The target is a glutaredoxin family protein from the Cyanobacteriota/Melainabacteria group.

Target sequence: MNCFSVFEKLWQRLKPQVESSRFAGFDLTKQPDELVLYKFDRCIFCQRVMGFIRQHQLPVSYRDVQETPAYRQELFQLTGRTQVPCLVIDGQPMLESADIVAYLRHIYVSADKPTHAS

Starting nanobody binder, numbered sequentially along its chain: QVQLVETGGGSVQAGDSLTLSCAASERNVFRYIVGWYRQVPGKEREPVAALIPGLGITNYADSVEGRFTISRDNAKNTMYLRMSSLKPEDTAVYYCAALYRGGSGEFTEYWGQGTQVTVSS

All structures and outcomes here are computed predictions, and none has been confirmed by experiment.

## Step 1: Two arginines

What happens when the starting binder takes R31F in CDR1 and Y100I, R101Y and G102Y in CDR3?

Predicted affinity falls sharply, so the starting design remains the parent, the best design so far. In the parent, R31 hydrogen-bonds to the backbone of target V109, and R101 to that of target H106 and I107, while Y100 rests against target A111. Aromatic rings may be poor substitutes for the flexible, hydrogen-donating arginines, but the variant cannot be placed reliably enough to tell.

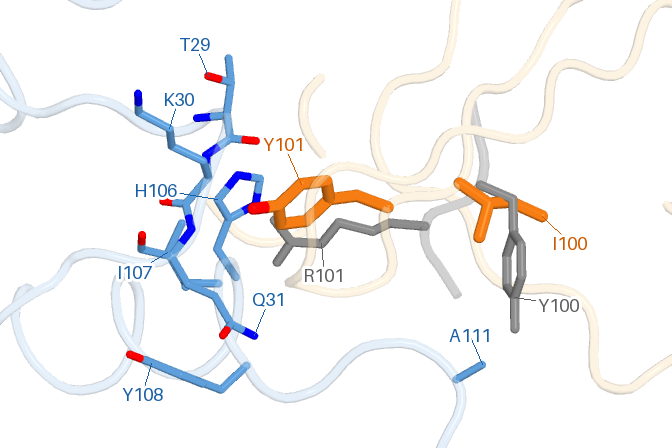
R101Y and Y100I are laid onto the parent's pose near target H106, I107 and A111, with old side chains gray, new ones orange and target residues blue. Dashes in these pictures mark polar contacts in a single prediction; a bond that most other predictions lack is treated as absent in the text.

## Step 2: Around target L14

How does the binder respond to R27L and I33F in CDR1 with A50F and I52D in CDR2?

The result is a large fall in predicted affinity. The parent's I33, A50 and I52 all meet target L14, and I33 also reaches target F7 and L10. Two phenylalanines could crowd this nonpolar helical surface, and aspartate would be costly to bury against it, though the new contacts are uncertain.

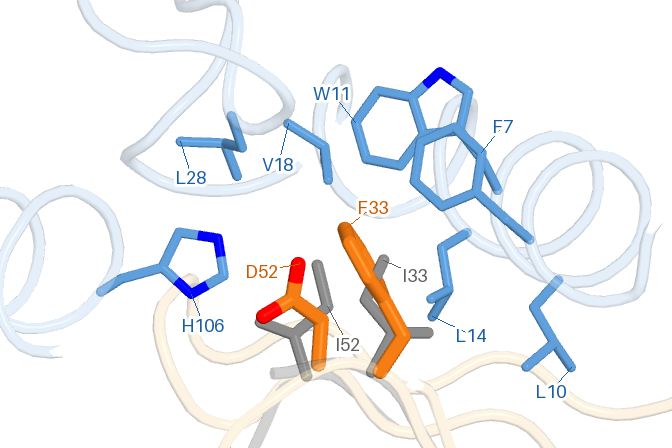
I33F and I52D are overlaid on the parent's pose beside target F7, L10 and L14.

## Step 3: Rings in CDR1

What follows from R31Y, V34F and G35F in CDR1, together with G102Q in CDR3?

Predicted affinity falls steeply, and no dependable binding arrangement emerges. Binder V34 and G35 only graze target L10 in the parent. Large rings there might disturb the nanobody's own packing, and tyrosine may not reproduce the hydrogen bond from R31 to the backbone of target V109.

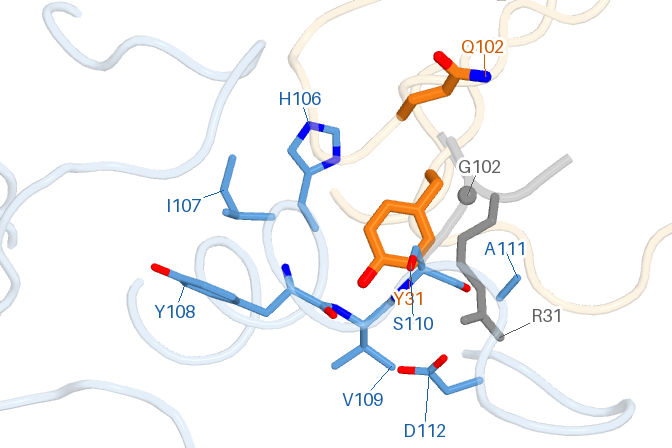
R31Y and G102Q are set on the parent's pose near target V109, S110 and A111.

## Step 4: Serine and histidines

Where does predicted affinity go with L55S and I57H in CDR2 and E109H in CDR3?

It falls far below the parent's. Binder L55 normally nestles among target F23, L28, A102 and H106, I57 lies against target Q17 and V18, and E109 hydrogen-bonds to target S5 and the V6 backbone. The variant's placement is unresolved, but a small, polar serine would probably leave the leucine's largely nonpolar site unfilled.

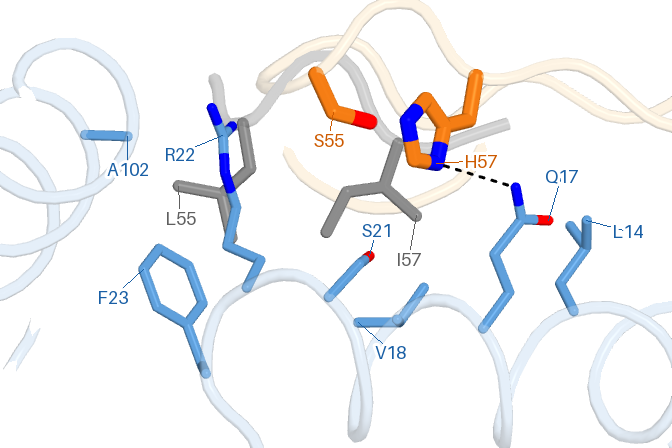
I57H and L55S appear with target Q17, V18, F23 and A102.

## Step 5: Smaller side chains

What is the effect of N28S and Y32N in CDR1 plus L55V in CDR2?

They bring a steep fall in predicted affinity. The parent's Y32 leans on target F7 and H106 and hydrogen-bonds to the backbone of target L28, whereas N28 is peripheral. Asparagine lacks the ring, and valine is shorter than leucine. Lost reach is a plausible cause, with no trustworthy structure to confirm it.

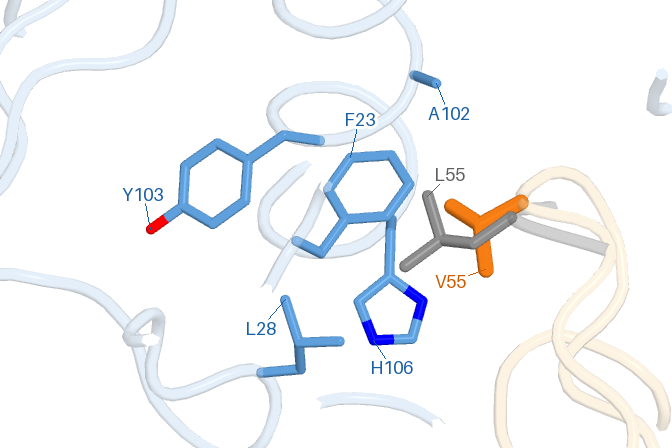
L55V is superimposed on the parent's pose among target F23, L28, A102 and H106.

## Step 6: All three loops

How do Y32G in CDR1, L55I in CDR2 and E109A in CDR3 fare?

Predicted affinity again falls sharply, with the binder's position left uncertain. Isoleucine keeps leucine's size but branches closer to the backbone, which may fit differently against target F23 and L28. It cannot be blamed alone, since the binder also gives up the Y32 ring and the E109 carboxylate that bonded to target S5.

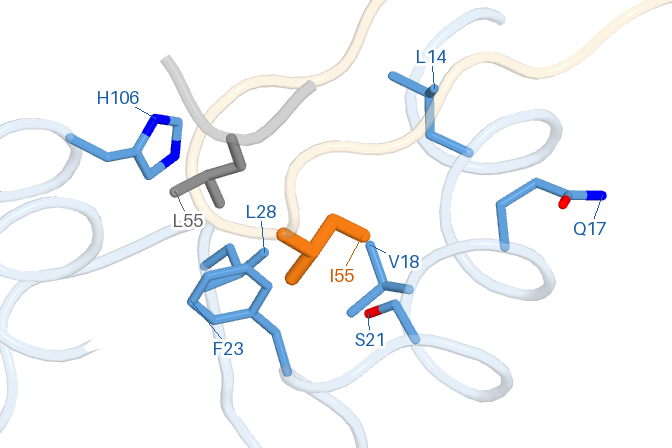
L55I is drawn on the parent's pose near target F23, L28 and H106.

## Step 7: Serines and aromatics

What do R27S in CDR1 and Y100W, R101S and F107Y in CDR3 do together?

Predicted affinity rises, and all four replacements pass into the new parent. Binder W100 keeps the contact with target A111, reaches target K113 and hydrogen-bonds to the backbone of target S110. Y107 still rests on target F7, and its added hydroxyl allows a bond to target S5.

Elsewhere, binder Y32 and Y37 gain bonds to the target backbone at T29 and V6, respectively. These gains apparently outweigh losing the bonds from R101 to target H106 and I107, although no single replacement can be credited.

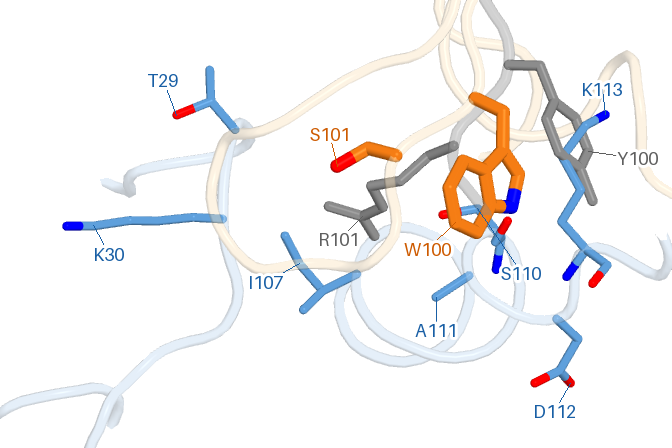
Y100W and R101S are shown with target I107, S110, A111 and K113.

## Step 8: Two tyrosines and a leucine

How does the new parent take Y32H in CDR1, L55G in CDR2 and Y110M in CDR3?

Its predicted affinity falls a long way. Glycine leaves no side chain to sit between target F23, L28, A102 and H106, and histidine may be too short to copy the bond from binder Y32 to target T29. Y110 had contacted target A117. The modelled complex is too uncertain to show what survives.

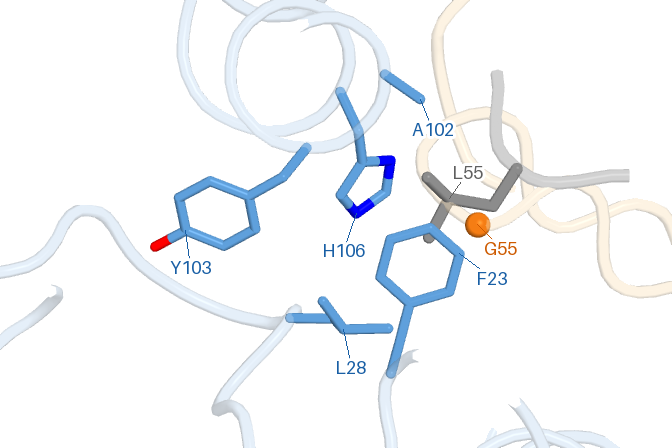
L55G is mapped onto the parent's pose amid target F23, L28, A102 and H106.

## Step 9: Two aspartates

What comes of G54D in CDR2 with S101N and G105D in CDR3?

A large fall in predicted affinity follows. All three parent residues make only glancing contact, G54 with target A102 and the others around target T29, so lost contacts explain little. The glycines may permit tight turns or close approach, but the variant has no reliable placement to check this against.

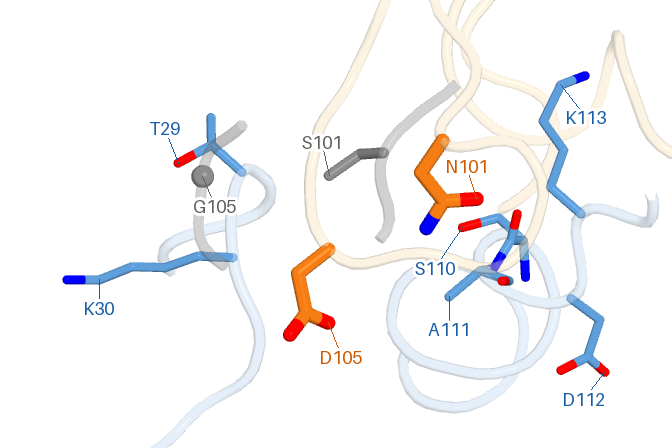
G105D and S101N are overlaid on the parent's pose near target T29, K30 and S110.

## Step 10: Three tyrosines and a glycine

Which way do Y32S in CDR1 and G103K, Y107L and Y110K in CDR3 move predicted affinity?

It falls heavily. Binder S32 loses the bond to target T29 and scarcely reaches target H106. L107 retains contact with target F7 but cannot bond to target S5. K103 loses glycine's backbone-to-backbone hydrogen bond with target Q31, and K110 lets go of target A117. These losses probably add up.

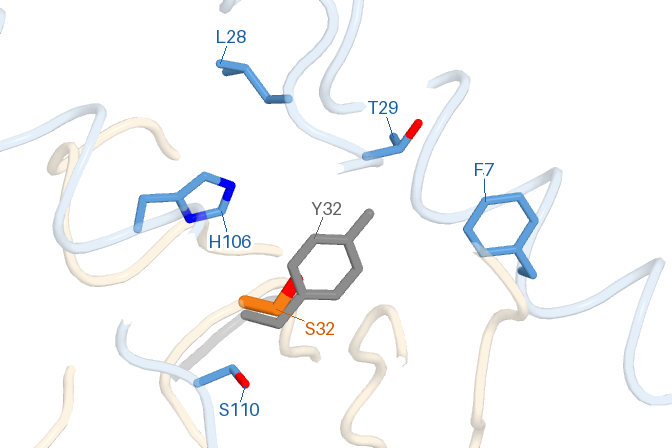
Y32S is shown beside target L28, T29 and H106.

## Step 11: Redistributing rings

What results from L51T and L55F in CDR2 alongside W100F and Y107G in CDR3?

Predicted affinity falls greatly, and the binding geometry becomes unclear. Phenylalanine may be too bulky for the place of binder L55 beside target F23 and L28. The step also removes the ring that met target F7 and the tryptophan that bonded to target S110, so the cause may be shared.

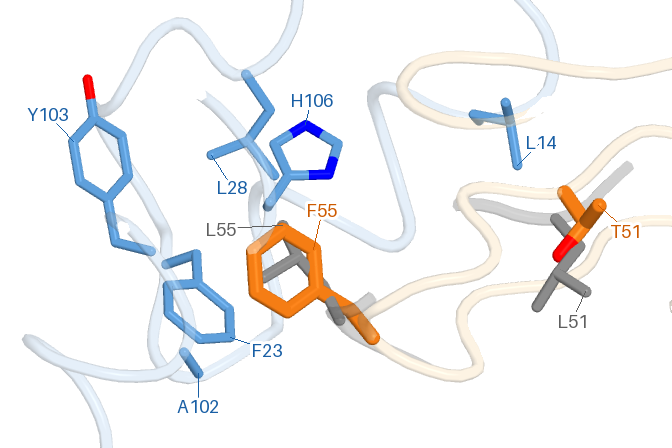
L55F and L51T appear with target L14, F23, L28 and H106.

## Step 12: Charges in CDR2

How does the binder fare with L51Y, I57R and T58E, all in CDR2?

The fall in predicted affinity is large. Binder L51 and T58 only skim the target, but I57 sits against target Q17 and V18. A long, charged arginine may suit that spot less well than a compact hydrocarbon, although the new contacts cannot be established.

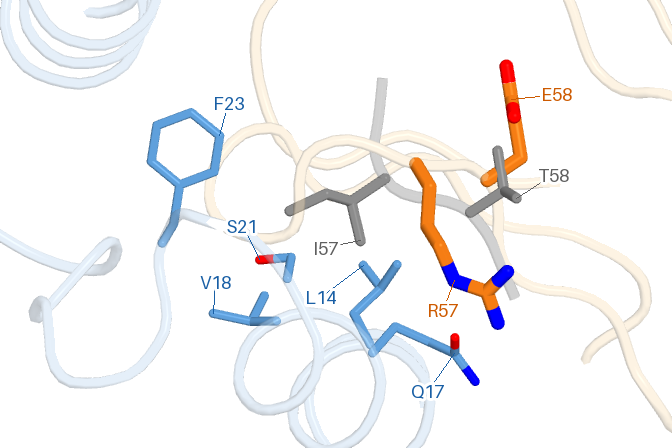
I57R and T58E are placed on the parent's pose near target L14, Q17 and V18.

## Step 13: Bulk in CDR3

What happens when CDR3 receives A97W, G102F, G103S and Y107F?

Predicted affinity falls sharply. Binder W97 gains packing against target V6, F7 and L10, and F107 meets target F4 as well as F7. However, F107 loses the bond to target S5, S103 loses the backbone bond to target Q31, and F102 finds no stable partner. Binder Y37 and P47 also leave target K9. Added nonpolar contact seems not to repay these losses.

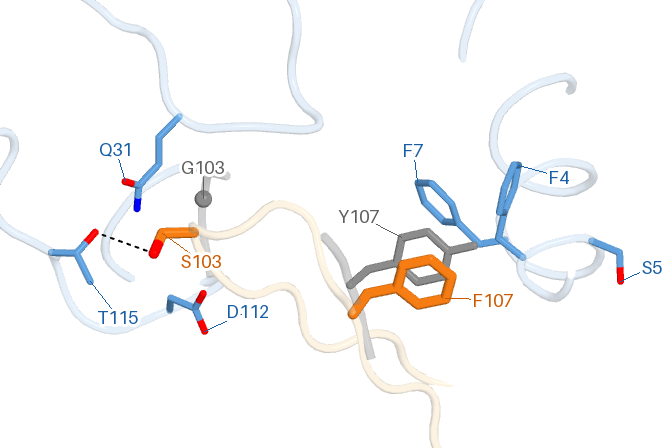
G103S and Y107F are shown with target F4, S5, F7 and Q31.

## Step 14: Polar groups in CDR3

How do G103N, G105T and Y107K in CDR3 compare with the parent's residues?

With them, predicted affinity falls. Binder K107 still contacts target F7, presumably through its hydrocarbon stem, but the bond to target S5 disappears. So do the bonds from binder position 103 to target Q31 and from Y32 to target T29. This thinner hydrogen-bond network may account for the fall.

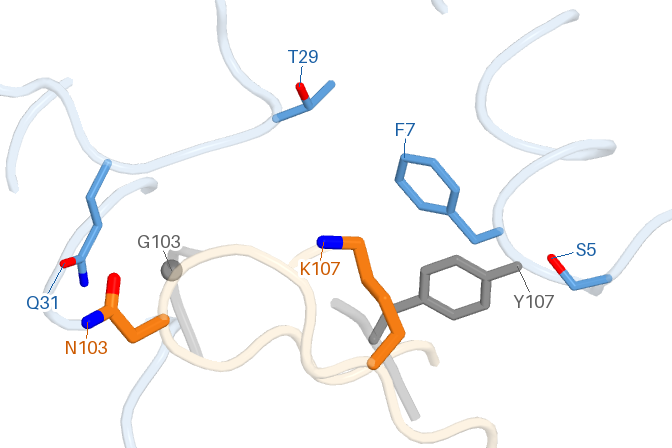
Y107K and G103N are seen near target S5, F7, T29 and Q31.

## Step 15: Nonpolar and aromatic CDR3 positions

What is the outcome of E26D in CDR1 with L99N, W100M and Y107R in CDR3?

Predicted affinity falls by a wide margin. The binder shifts on the target, and none of the new residues holds a steady contact. In the parent, L99 and Y107 both cover target F7, while W100 lies against target A111 and K113. Together they probably help set the binder's orientation.

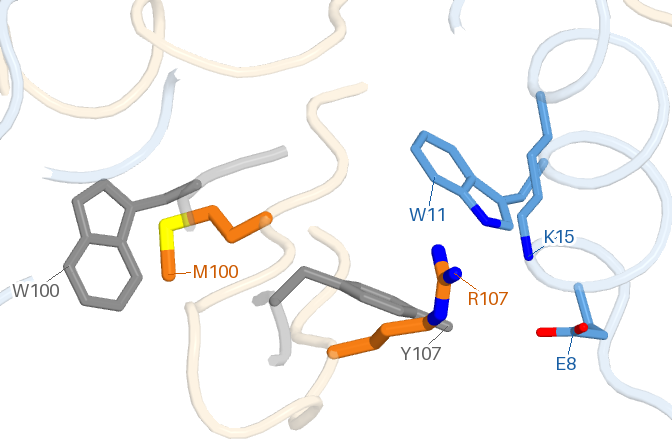
W100M and Y107R are shown near target E8, W11 and K15, with the parent laid onto the new pose.

## Step 16: Three glycines and a glutamate

What do G35F in CDR1 and G103L, G105Q and E109L in CDR3 bring?

They bring a sharp fall in predicted affinity and no credible docked arrangement. Binder G35 lies by target L10, G103 bonds to target Q31, and G105 brushes target T29 and K30. Side chains here may crowd the fold or reshape CDR3, and leucine cannot supply glutamate's bond to the backbone of target V6.

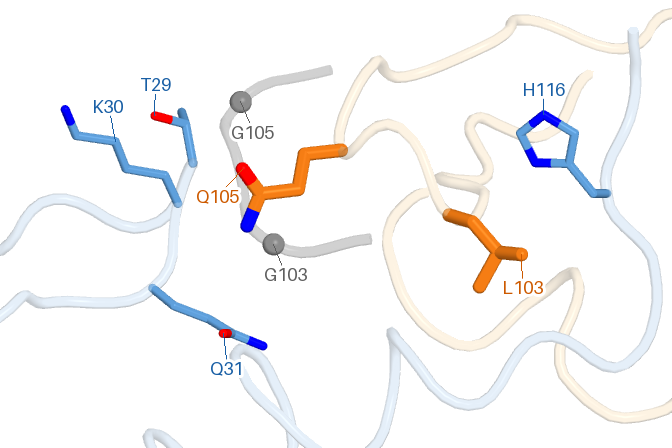
G103L and G105Q are superimposed on the parent's pose beside target T29, K30 and Q31.

## Step 17: An isomer and a proline

How does the binder respond to I33L in CDR1 with G103P and E106T in CDR3?

Predicted affinity falls. Binder L33 adds target F7 and L14 to the existing contacts with target L10 and W11, while position 106 has no lasting contact either way. Rigid P103 loses the backbone bond to target Q31, and binder Y32 loses its bond to target T29. Loop geometry may matter more here than the extra packing.

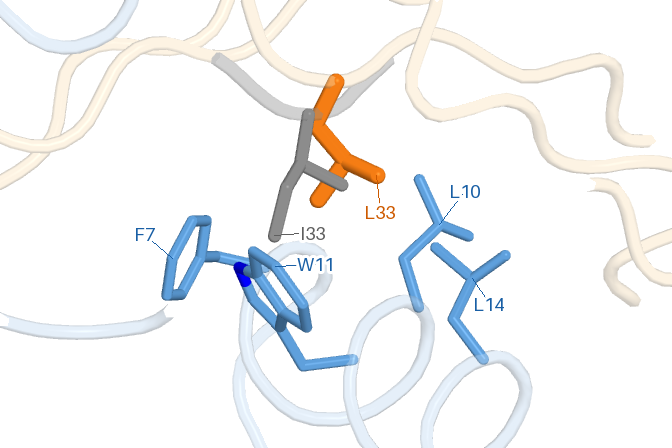
I33L is shown among target F7, L10, W11 and L14.

## Step 18: Trimming CDR2 and CDR3

What follows from L51A and N59S in CDR2 and E109T in CDR3?

Predicted affinity rises, making this variant the parent. Binder S59 keeps the bond to the backbone of target R13, gives up the one to its side chain and gains contact with target L14. T109 stays against target V6 without glutamate's backbone bond, and position 51 remains marginal.

Binder Y32 now reaches target S110 and A111, and Y107 reaches target T29, while L99 leaves target V6 and W100 leaves target A111. Smaller side chains may let the surfaces settle together, but these mixed changes do not clearly explain the rise.

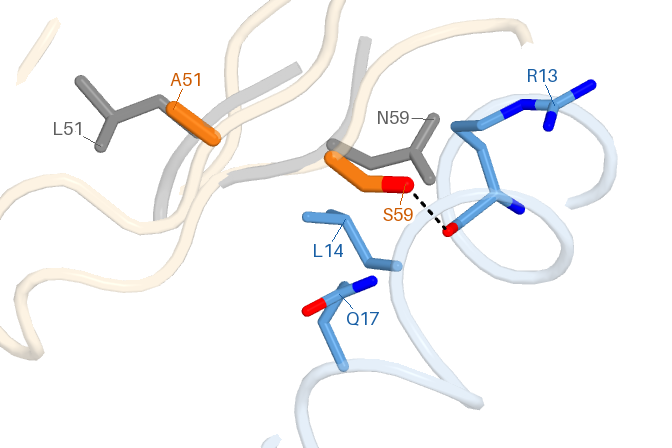
N59S and L51A appear with target R13, L14 and Q17.

## Step 19: Opposite charges

What is the effect of L55R and S59E in CDR2 with A97M in CDR3?

Predicted affinity falls steeply, so the parent stands. Arginine would bring charge into the mostly nonpolar site around target F23 and L28. Glutamate could in principle pair with target R13, but the complex is too uncertain to show this. Binder A97 had no persistent target contact to lose.

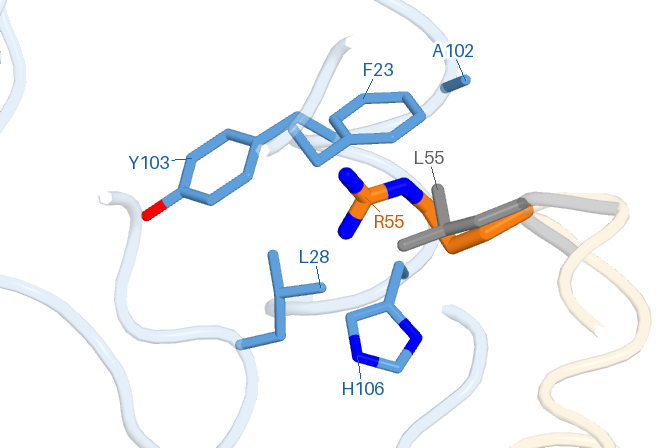
L55R is laid onto the parent's pose among target F23, L28, A102 and H106.

## What this target wants

The best design comes from step 18 and carries R27S, L51A, N59S, Y100W, R101S, F107Y and E109T. Its predicted affinity is above the starting design's, and its interface is modelled with moderate confidence.

Final sequence: QVQLVETGGGSVQAGDSLTLSCAASESNVFRYIVGWYRQVPGKEREPVAAAIPGLGITSYADSVEGRFTISRDNAKNTMYLRMSSLKPEDTAVYYCAALWSGGSGEYTTYWGQGTQVTVSS

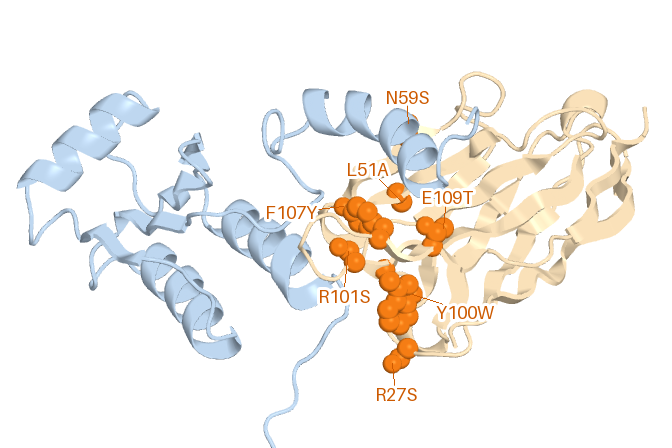
The whole final complex shows the target in pale blue and the binder in pale orange, with side chains that differ from the start as orange spheres.

Because replacements always came in groups, preferences at single positions are inferences. The predictions favor nonpolar cover for the target's helical stretch from V6 to V18, supplied by binder I33, A50, I52, I57 and L99 with framework Y37 and W111. They also favor leucine at binder position 55, against target F23, L28, A102 and H106.

Aromatics able to hydrogen-bond are preferred at binder positions 32, 100 and 107, as is glycine at 103 for the backbone bond to target Q31. Small polar residues serve at binder positions 59 and 109, and framework E44 forms a salt bridge with target K9 in the final model.

The predictions argue against putting charge on the nonpolar patches, crowding the binder's glycine positions, removing its interface aromatics, or gaining packing at the cost of the CDR3 hydrogen bond to target Q31.